Mutating a minibinder against a bacterial monooxygenase

The target is a protein annotated as an antibiotic biosynthesis monooxygenase from Ilumatobacter sp., possibly a single domain of it. The binding site is a largely hydrophobic stretch of beta sheet flanked by helices and loops, with acidic and polar groups mixed in.

Target sequence: MSKISLIAKITAADGKSTDLRDALGRLVAAADEEDGLEVYSAHAANDEPGTFYFFELYRDGDALSTHGQSEAMKAAMAAVGECLGGAPELTMMTPVVAKGLDL

Starting binder, 78 residues: MKKFKTKEEKYEYGIKLMREIIEEHAEKKGYDLEDAEPLIALLLFYGGMYIPGPAEDEEDIKEAAEEALEIIDEFFNQ

Here is the predicted structure of the unmutated complex.
């Protein structure tokens, strides 16, 4: 009952959509080292070019605290930053029910 | 208004500023910083992308920190 979920809306700067998509792929690949980050998926907004929504599911607060600490993750974060059109927008949530997720 | 010479200077200054604003707010509100730490770490992770990227000056960084305060408040006042 202590798992944590969130959505992050990430928008590319003009002309950076393909670069951002590639950087997000690096971010997901780097996250493979984070055992407590159970779901880390990026989804392109069909009606808003250059906008992506990340869905994230963390096992607990310790997983959240250690997110993003590896050198590979720091490099991927920098690549994402080069492509951003604005501040990422976060929505913190609590998982309630699911199919396909281990709550 | 602070102007930044390099992205590294902007990152170092901006992360420090954002952390200070968030932690001072949490302490002023009486939030337990150990309980808040996971959320603060997450907020600084995303701040670490924004600050050296599209943020242009100190005011942009303060605005991002103010948005983070709203998230912290929602977390503790659910």
């Amino acid at each position: 009952m202590s798992k944590i979920s969130l959505i992050a809306k990430i928008t590319a700067a003009d002309g950076k959509s393909t670069d951002l998509r590639d950087a997000l792929g690096r971010l997901v690949a780097a996250a493979d080292e984070e055992d407590g980050l159970e779901v880390y998926s990026a989804h392109a907004a069909n009606d808003e070019p250059g906008t992506f929504y990340f869905f994230e599911l963390y096992r607990d607060g310790d997983a959240l605290s250690t997110h993003g600490q590896s050198e590979a993750m720091k490099a991927a974060m920098a690549a994402v930053g080069e492509c951003l059109g604005g501040a990422p927008e976060l929505t913190m949530m609590t998982p309630v029910v699911a199919k396909g997720l281990d709550l | 208004m602070k102007k930044f010479k390099t992205k590294e200077e902007k990152y170092e200054y901006g992360i420090k500023l954002m952390r200070e604003i968030i932690e001072e707010h949490a302490e002023k509100k009486g939030y337990d910083l150990e309980d808040a730490e996971p959320l603060i770490a997450l907020l600084l992770f995303y701040g670490g992308m924004y600050i050296p990227g599209p943020a242009e000056d100190e005011e942009d960084i303060k605005e991002a920190a103010e948005e983070a305060l709203e998230i912290i408040d929602e977390f503790f006042n659910q």

Nothing here is measured: every structure and every effect on binding is a computed prediction.

The starting binder lays its second helix across the site. Its L42 and Y46 reach the target's strands, F45 and M49 lean on the target's helices, and P54, in the following loop, rests against target L84 and G86. Each new design adds mutations to the best binder so far, which we call the working design.

Design 1 puts K7E+L42M on the binder, and predicted binding goes down. Reversing the charge at position 7 removes a salt bridge to target E82. Methionine at 42 keeps target L6 and L64 but trades L90 and M92 for Y58 and H67. Either change could be responsible, and neither is kept.

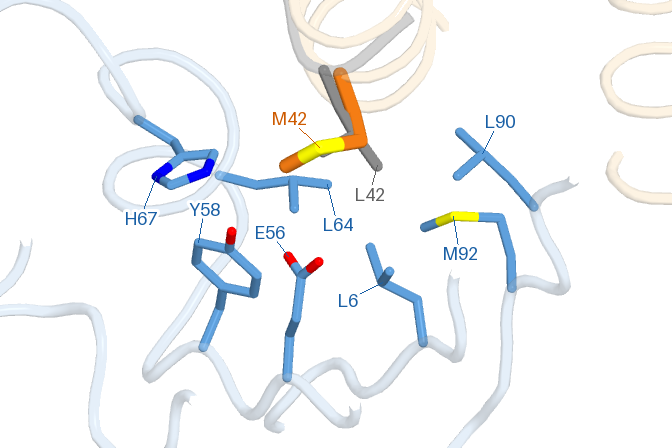
L42M near target L6, Y58, L64 and H67, with the old side chain gray, the new one orange and target residues blue. These views use one predicted model apiece and draw its polar contacts as dashes; a bond that most other predictions lack is treated as absent in the text.

If L39Q+P54M is made, binding is likely to be far poorer. Binder L39 had covered target M92, and P54 had met target L84 and G86, but now the binder cannot be placed reliably. Losing a greasy contact or the stiffness of proline might explain it. The starting binder stays.

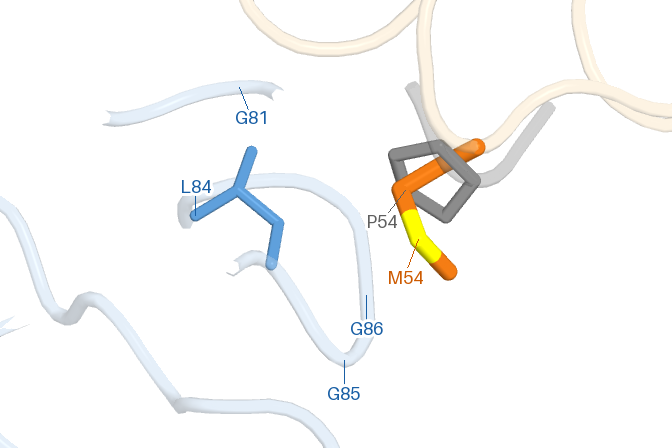
P54M beside target G81, L84, G85 and G86.

Next comes P38K+L42R, and predicted binding improves. Proline 38 had touched target G61 and L64, whereas lysine forms a salt bridge with target D62. Arginine at 42 gives up leucine's contacts with target L6, L90 and M92, but pairs with target E34 and hydrogen bonds to Y58 and the backbone of L64 and T66. Elsewhere, binder I71 gains target M92, while binder E37 loses its bond to target S65. Positive charges seem to suit this acidic region, though the pair must share the credit. This becomes the working design.

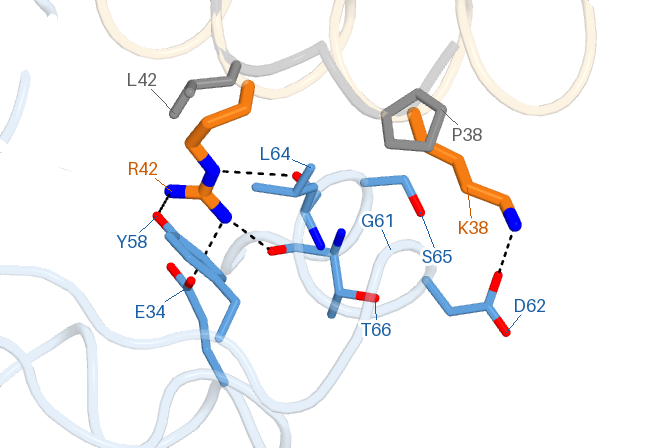
P38K and L42R among target E34, Y58, D62, L64 and T66.

Variant F45Y+G53Y has sharply decreased predicted affinity. The new hydroxyl at 45 bonds to target Y40, but the ring leaves target M73. Tyrosine 53 lies against target G81 and E82, where glycine had only grazed G81. Binder R42 also switches its salt bridge from target E34 to E56. The added contacts may come at the price of a shifted fit, and both mutations are dropped.

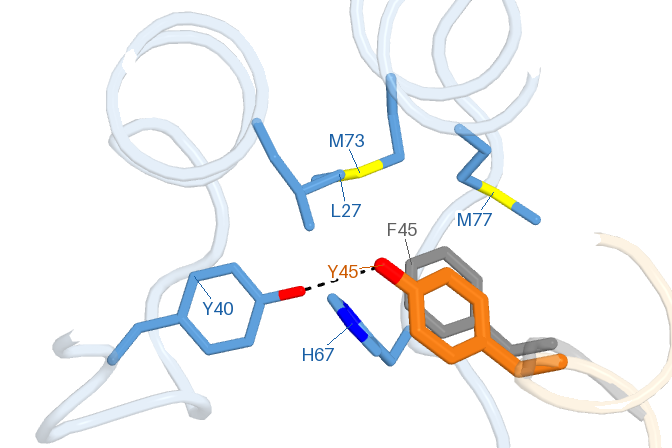
F45Y with target Y40, H67, M73 and M77.

Swapped into the working design, K38E+R42S severely impairs modelled binding. The side chains that paired with target D62 and E34 are gone, and no convincing bound arrangement emerges. Lost charge complementarity is a plausible cause, and K38 and R42 remain.

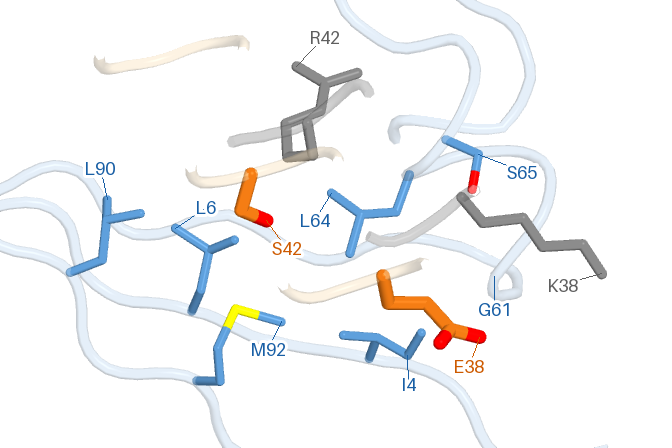
K38E and R42S near target L6, G61, L64 and S65.

With A41S in place, the binder is predicted to outbind the working design. Serine touches target S65 as alanine did, and adds a hydrogen bond to the backbone of target T66, which binder R42 releases. Binder F45 moves from target H67 to T66. A small hydroxyl seems well suited to the backbone groups of this loop, and S41 is carried forward.

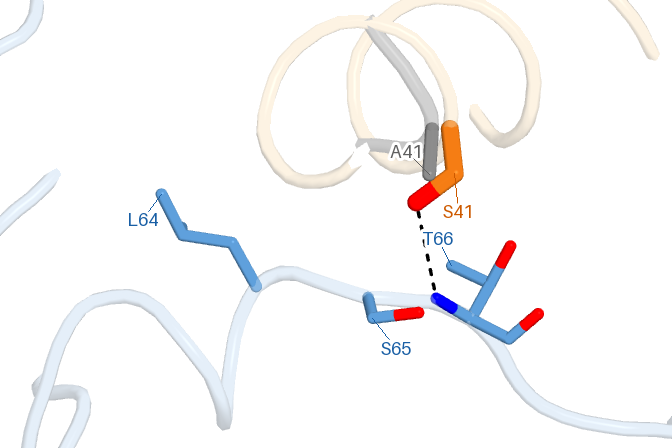
A41S beside target L64, S65 and T66.

Design 7 puts K38E alone on the binder, and predicted binding falls steeply. Glutamate cannot pair with target D62 and instead lies against target I4, G61 and L64. Binder S41 loses its bond to target T66, and R42 again trades target E34 for E56. Repulsion from D62 may be unsettling the whole polar network. Lysine stays.

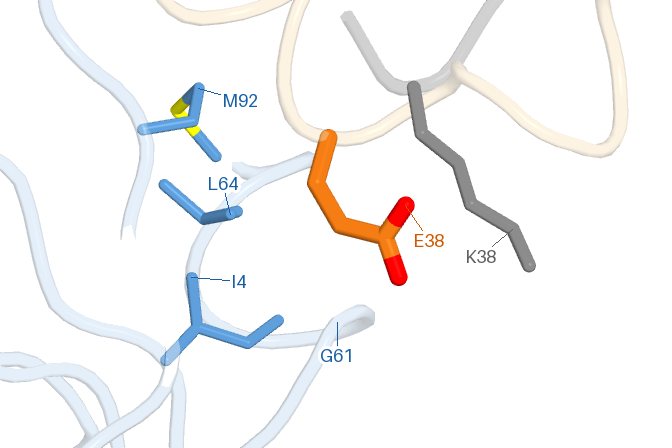
K38E near target I4, G61 and L64, with the old binder laid onto the new pose.

If Y46H is made, binding is expected to be much poorer. Tyrosine had reached target A8 and hydrogen bonded to target E56. Histidine keeps only target P88 and L90, and binder R42 loses its salt bridge as well. The smaller ring is probably too short for this pocket, so the working design keeps Y46.

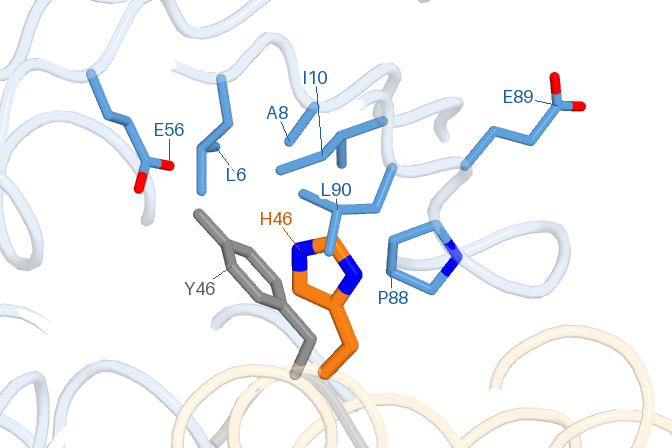
Y46H with target A8, E56, P88 and L90.

Next is K38S+E56K, and predicted binding worsens. Serine 38 touches target D62, L64 and S65 but cannot form a salt bridge, and binder F75 slips off target I4. The binder's own residue 56 has no lasting target contact before or after. That points toward the missing lysine at 38, without proving it. Neither mutation is kept.

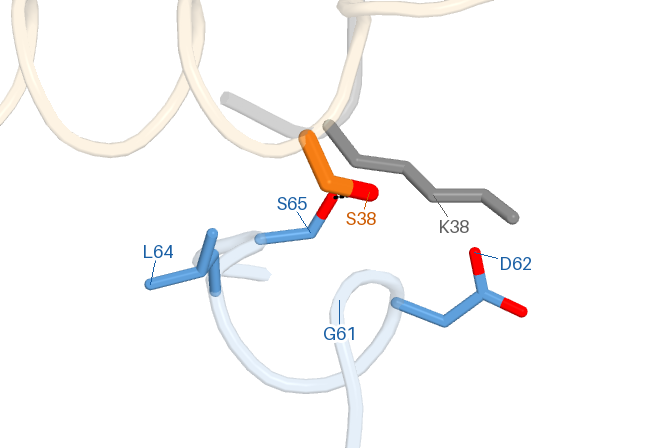
K38S beside target D62, L64 and S65.

Variant F45M+F75L has greatly decreased computed affinity. Binder F45 had nestled against target T66, M73 and M77, while F75, on the third helix, had covered target I4 and M92. The new complex is too uncertain for its contacts to explain the loss, and the pair is discarded.

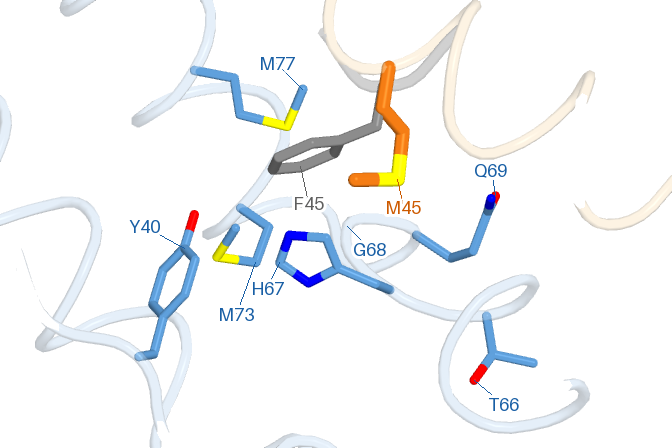
F45M near target T66, H67, M73 and M77.

Introduced into the working design, R42L+F75Y impairs predicted binding. Restoring leucine recovers hydrophobic contact with target L6 and M92, but forfeits the salt bridge to E34 and the bonds to Y58 and the L64 backbone. Tyrosine 75 holds target M92 and loses I4. Arginine's polar links may be worth more than leucine's packing, though the second mutation clouds the comparison. Both are set aside.

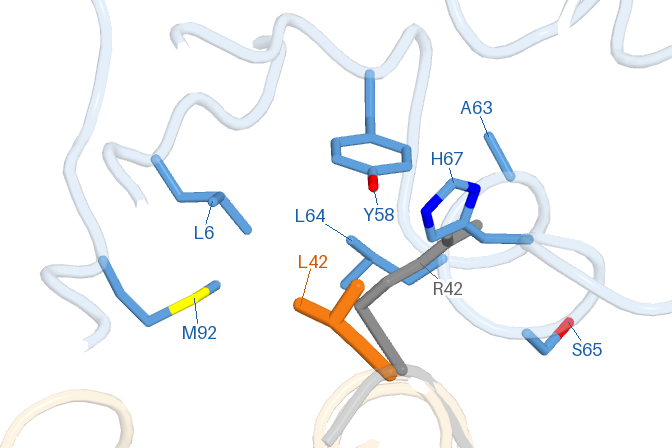
R42L among target L6, L64, H67 and M92.

With R42S+I71M in place, the binder is predicted to underperform the working design badly, and its position on the target is unresolved. Serine is presumably too short to replace arginine's links to target E34 and Y58. Methionine may also disturb the fit that I71 had against target L90 and M92. The working design stands.

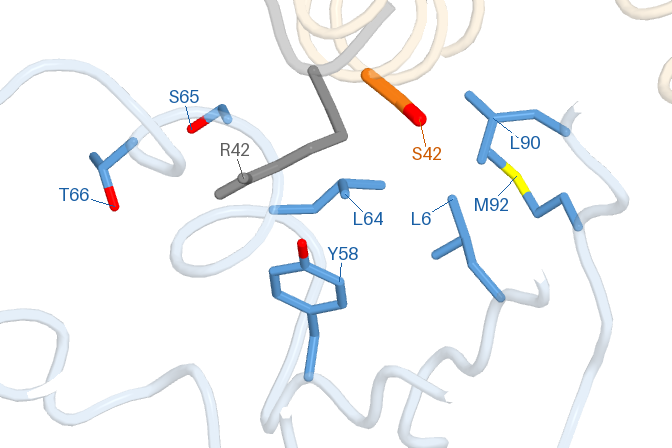
R42S near target Y58, L64, S65 and T66.

Design 13 puts L43F+P54Y on the binder, and predicted binding is far down, with no trustworthy complex to inspect. Binder L43 had only brushed target L90, while P54 had rested on target L84 and G86. As in design 2, a large loss accompanies replacing this proline, but again another mutation comes with it. Neither is retained.

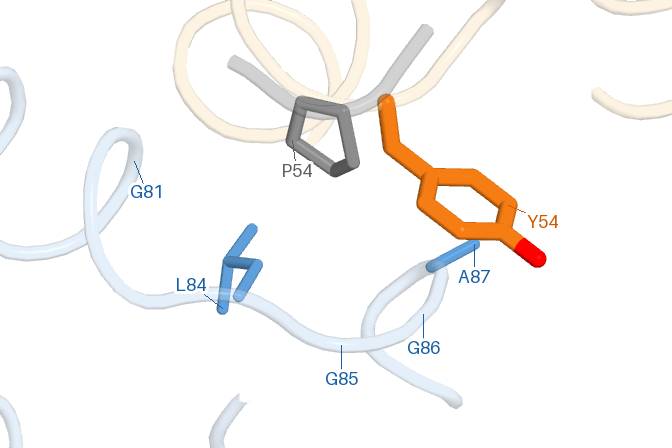
P54Y beside target L84, G85, G86 and A87.

If R42Q+F45M is made, modelled binding is far poorer. Glutamine preserves the hydrogen bond to target Y58 but has no charge to offer target E34. Methionine 45 touches target H67 and M77, leaving T66 and M73, and binder S41 loses its bond to T66. Keeping the Y58 bond is apparently not enough here, and the pair is dropped.

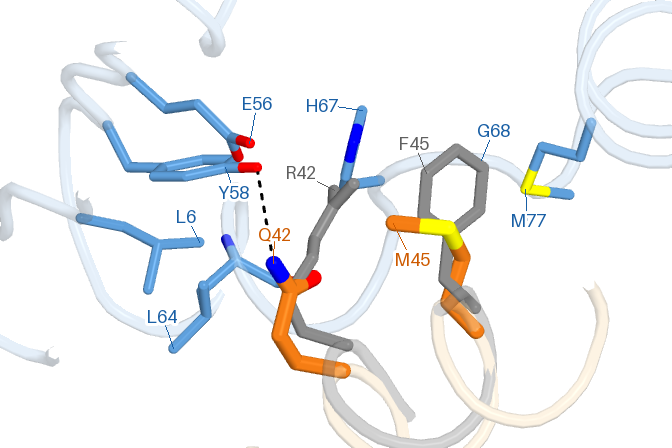
R42Q and F45M with target Y58, L64, H67 and M77.

Now comes P52W+F75V, and predicted binding improves. Proline 52 had no consistent partner, whereas tryptophan lies against target A78 and hydrogen bonds to target E82. Its indole offers both a broad surface and an NH donor, a sensible match for that helix. Valine 75 keeps target M92 and lets go of I4, and binder S41 gains a bond to the backbone of target L64. Tryptophan is the tempting explanation, but neither mutation is tested alone. Both join the working design.

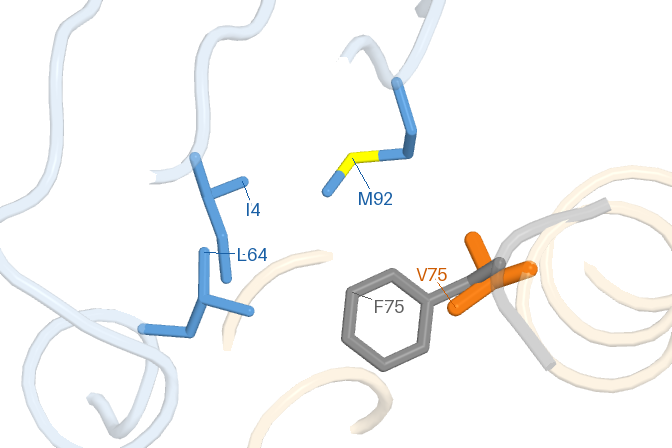
F75V near target I4, L64 and M92.

Variant R42D+W52L has much lower predicted affinity. Aspartate 42 loses arginine's salt bridge and hydrogen bonds, and brings a negative charge close to target E56. Leucine 52 still touches target A78 but cannot bond to E82. Charge repulsion and lost polar contacts probably both contribute, so R42 and W52 stay.

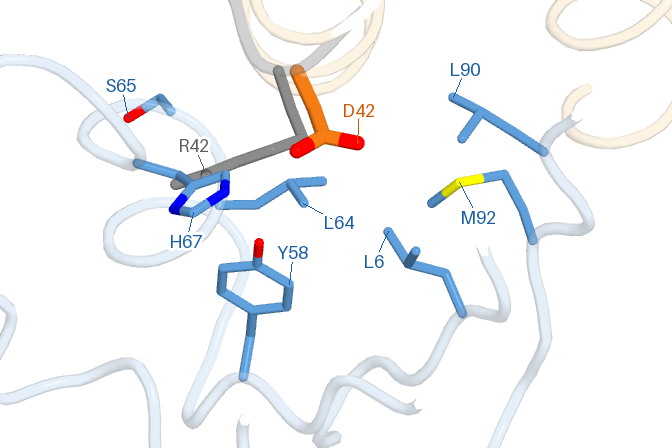
R42D among target L6, Y58, L64 and H67.

Swapped in by itself, F45M leaves predicted binding about the same. Methionine meets target T66, M73 and M77 just as phenylalanine does, suggesting that hydrophobic bulk matters more here than an aromatic ring. It also hints that the earlier losses with F45M owed more to the accompanying mutations, although the binder has changed since then. With no clear gain, F45 stays.

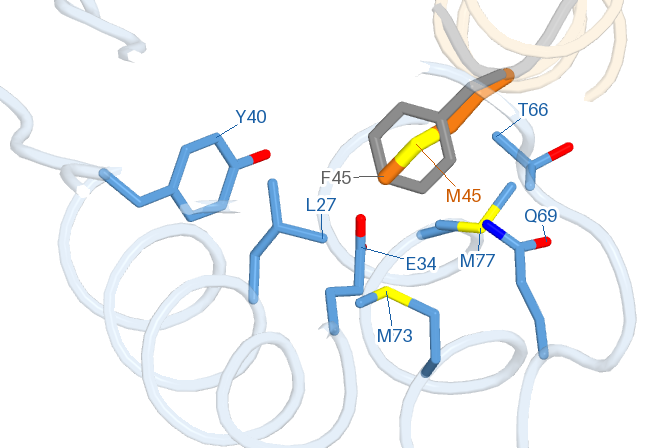
F45M with target T66, M73 and M77.

The best binder overall is design 15, which carries P38K+A41S+L42R+P52W+F75V. It is predicted to bind far better than the start, with a confidently modelled interface.

Final sequence: MKKFKTKEEKYEYGIKLMREIIEEHAEKKGYDLEDAEKLISRLLFYGGMYIWGPAEDEEDIKEAAEEALEIIDEVFNQ

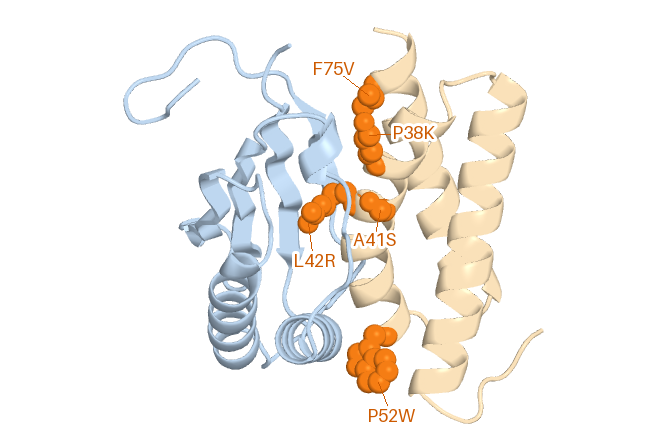
The final complex, with the target pale blue, the binder pale orange and the side chains that differ from the start as orange spheres.

For this target, the predictions favor a helix with positive charge at one end of its binding face and hydrophobic side chains further along. Binder position 38 does best with lysine facing target D62, and 42 with arginine reaching target E34, Y58 and the L64 backbone. Between them, a small hydroxyl at 41 bonds to the target's backbone. Position 46 favors tyrosine, long enough to reach target A8 and E56, while 45 accepts phenylalanine or methionine against target M73 and M77.

Around this core, binder L39, I71 and V75 cover target L90 and M92, binder M49 meets target L27, M77 and V80, and binder Y50 and P54 line the loop around target G86. Tryptophan at 52, favored together with valine at 75, extends the interface to target A78 and E82. The predictions argue against an acid at 38 or histidine at 46 and, on the weaker evidence of paired mutations, against acidic or neutral residues at 42 and replacing the proline at 54.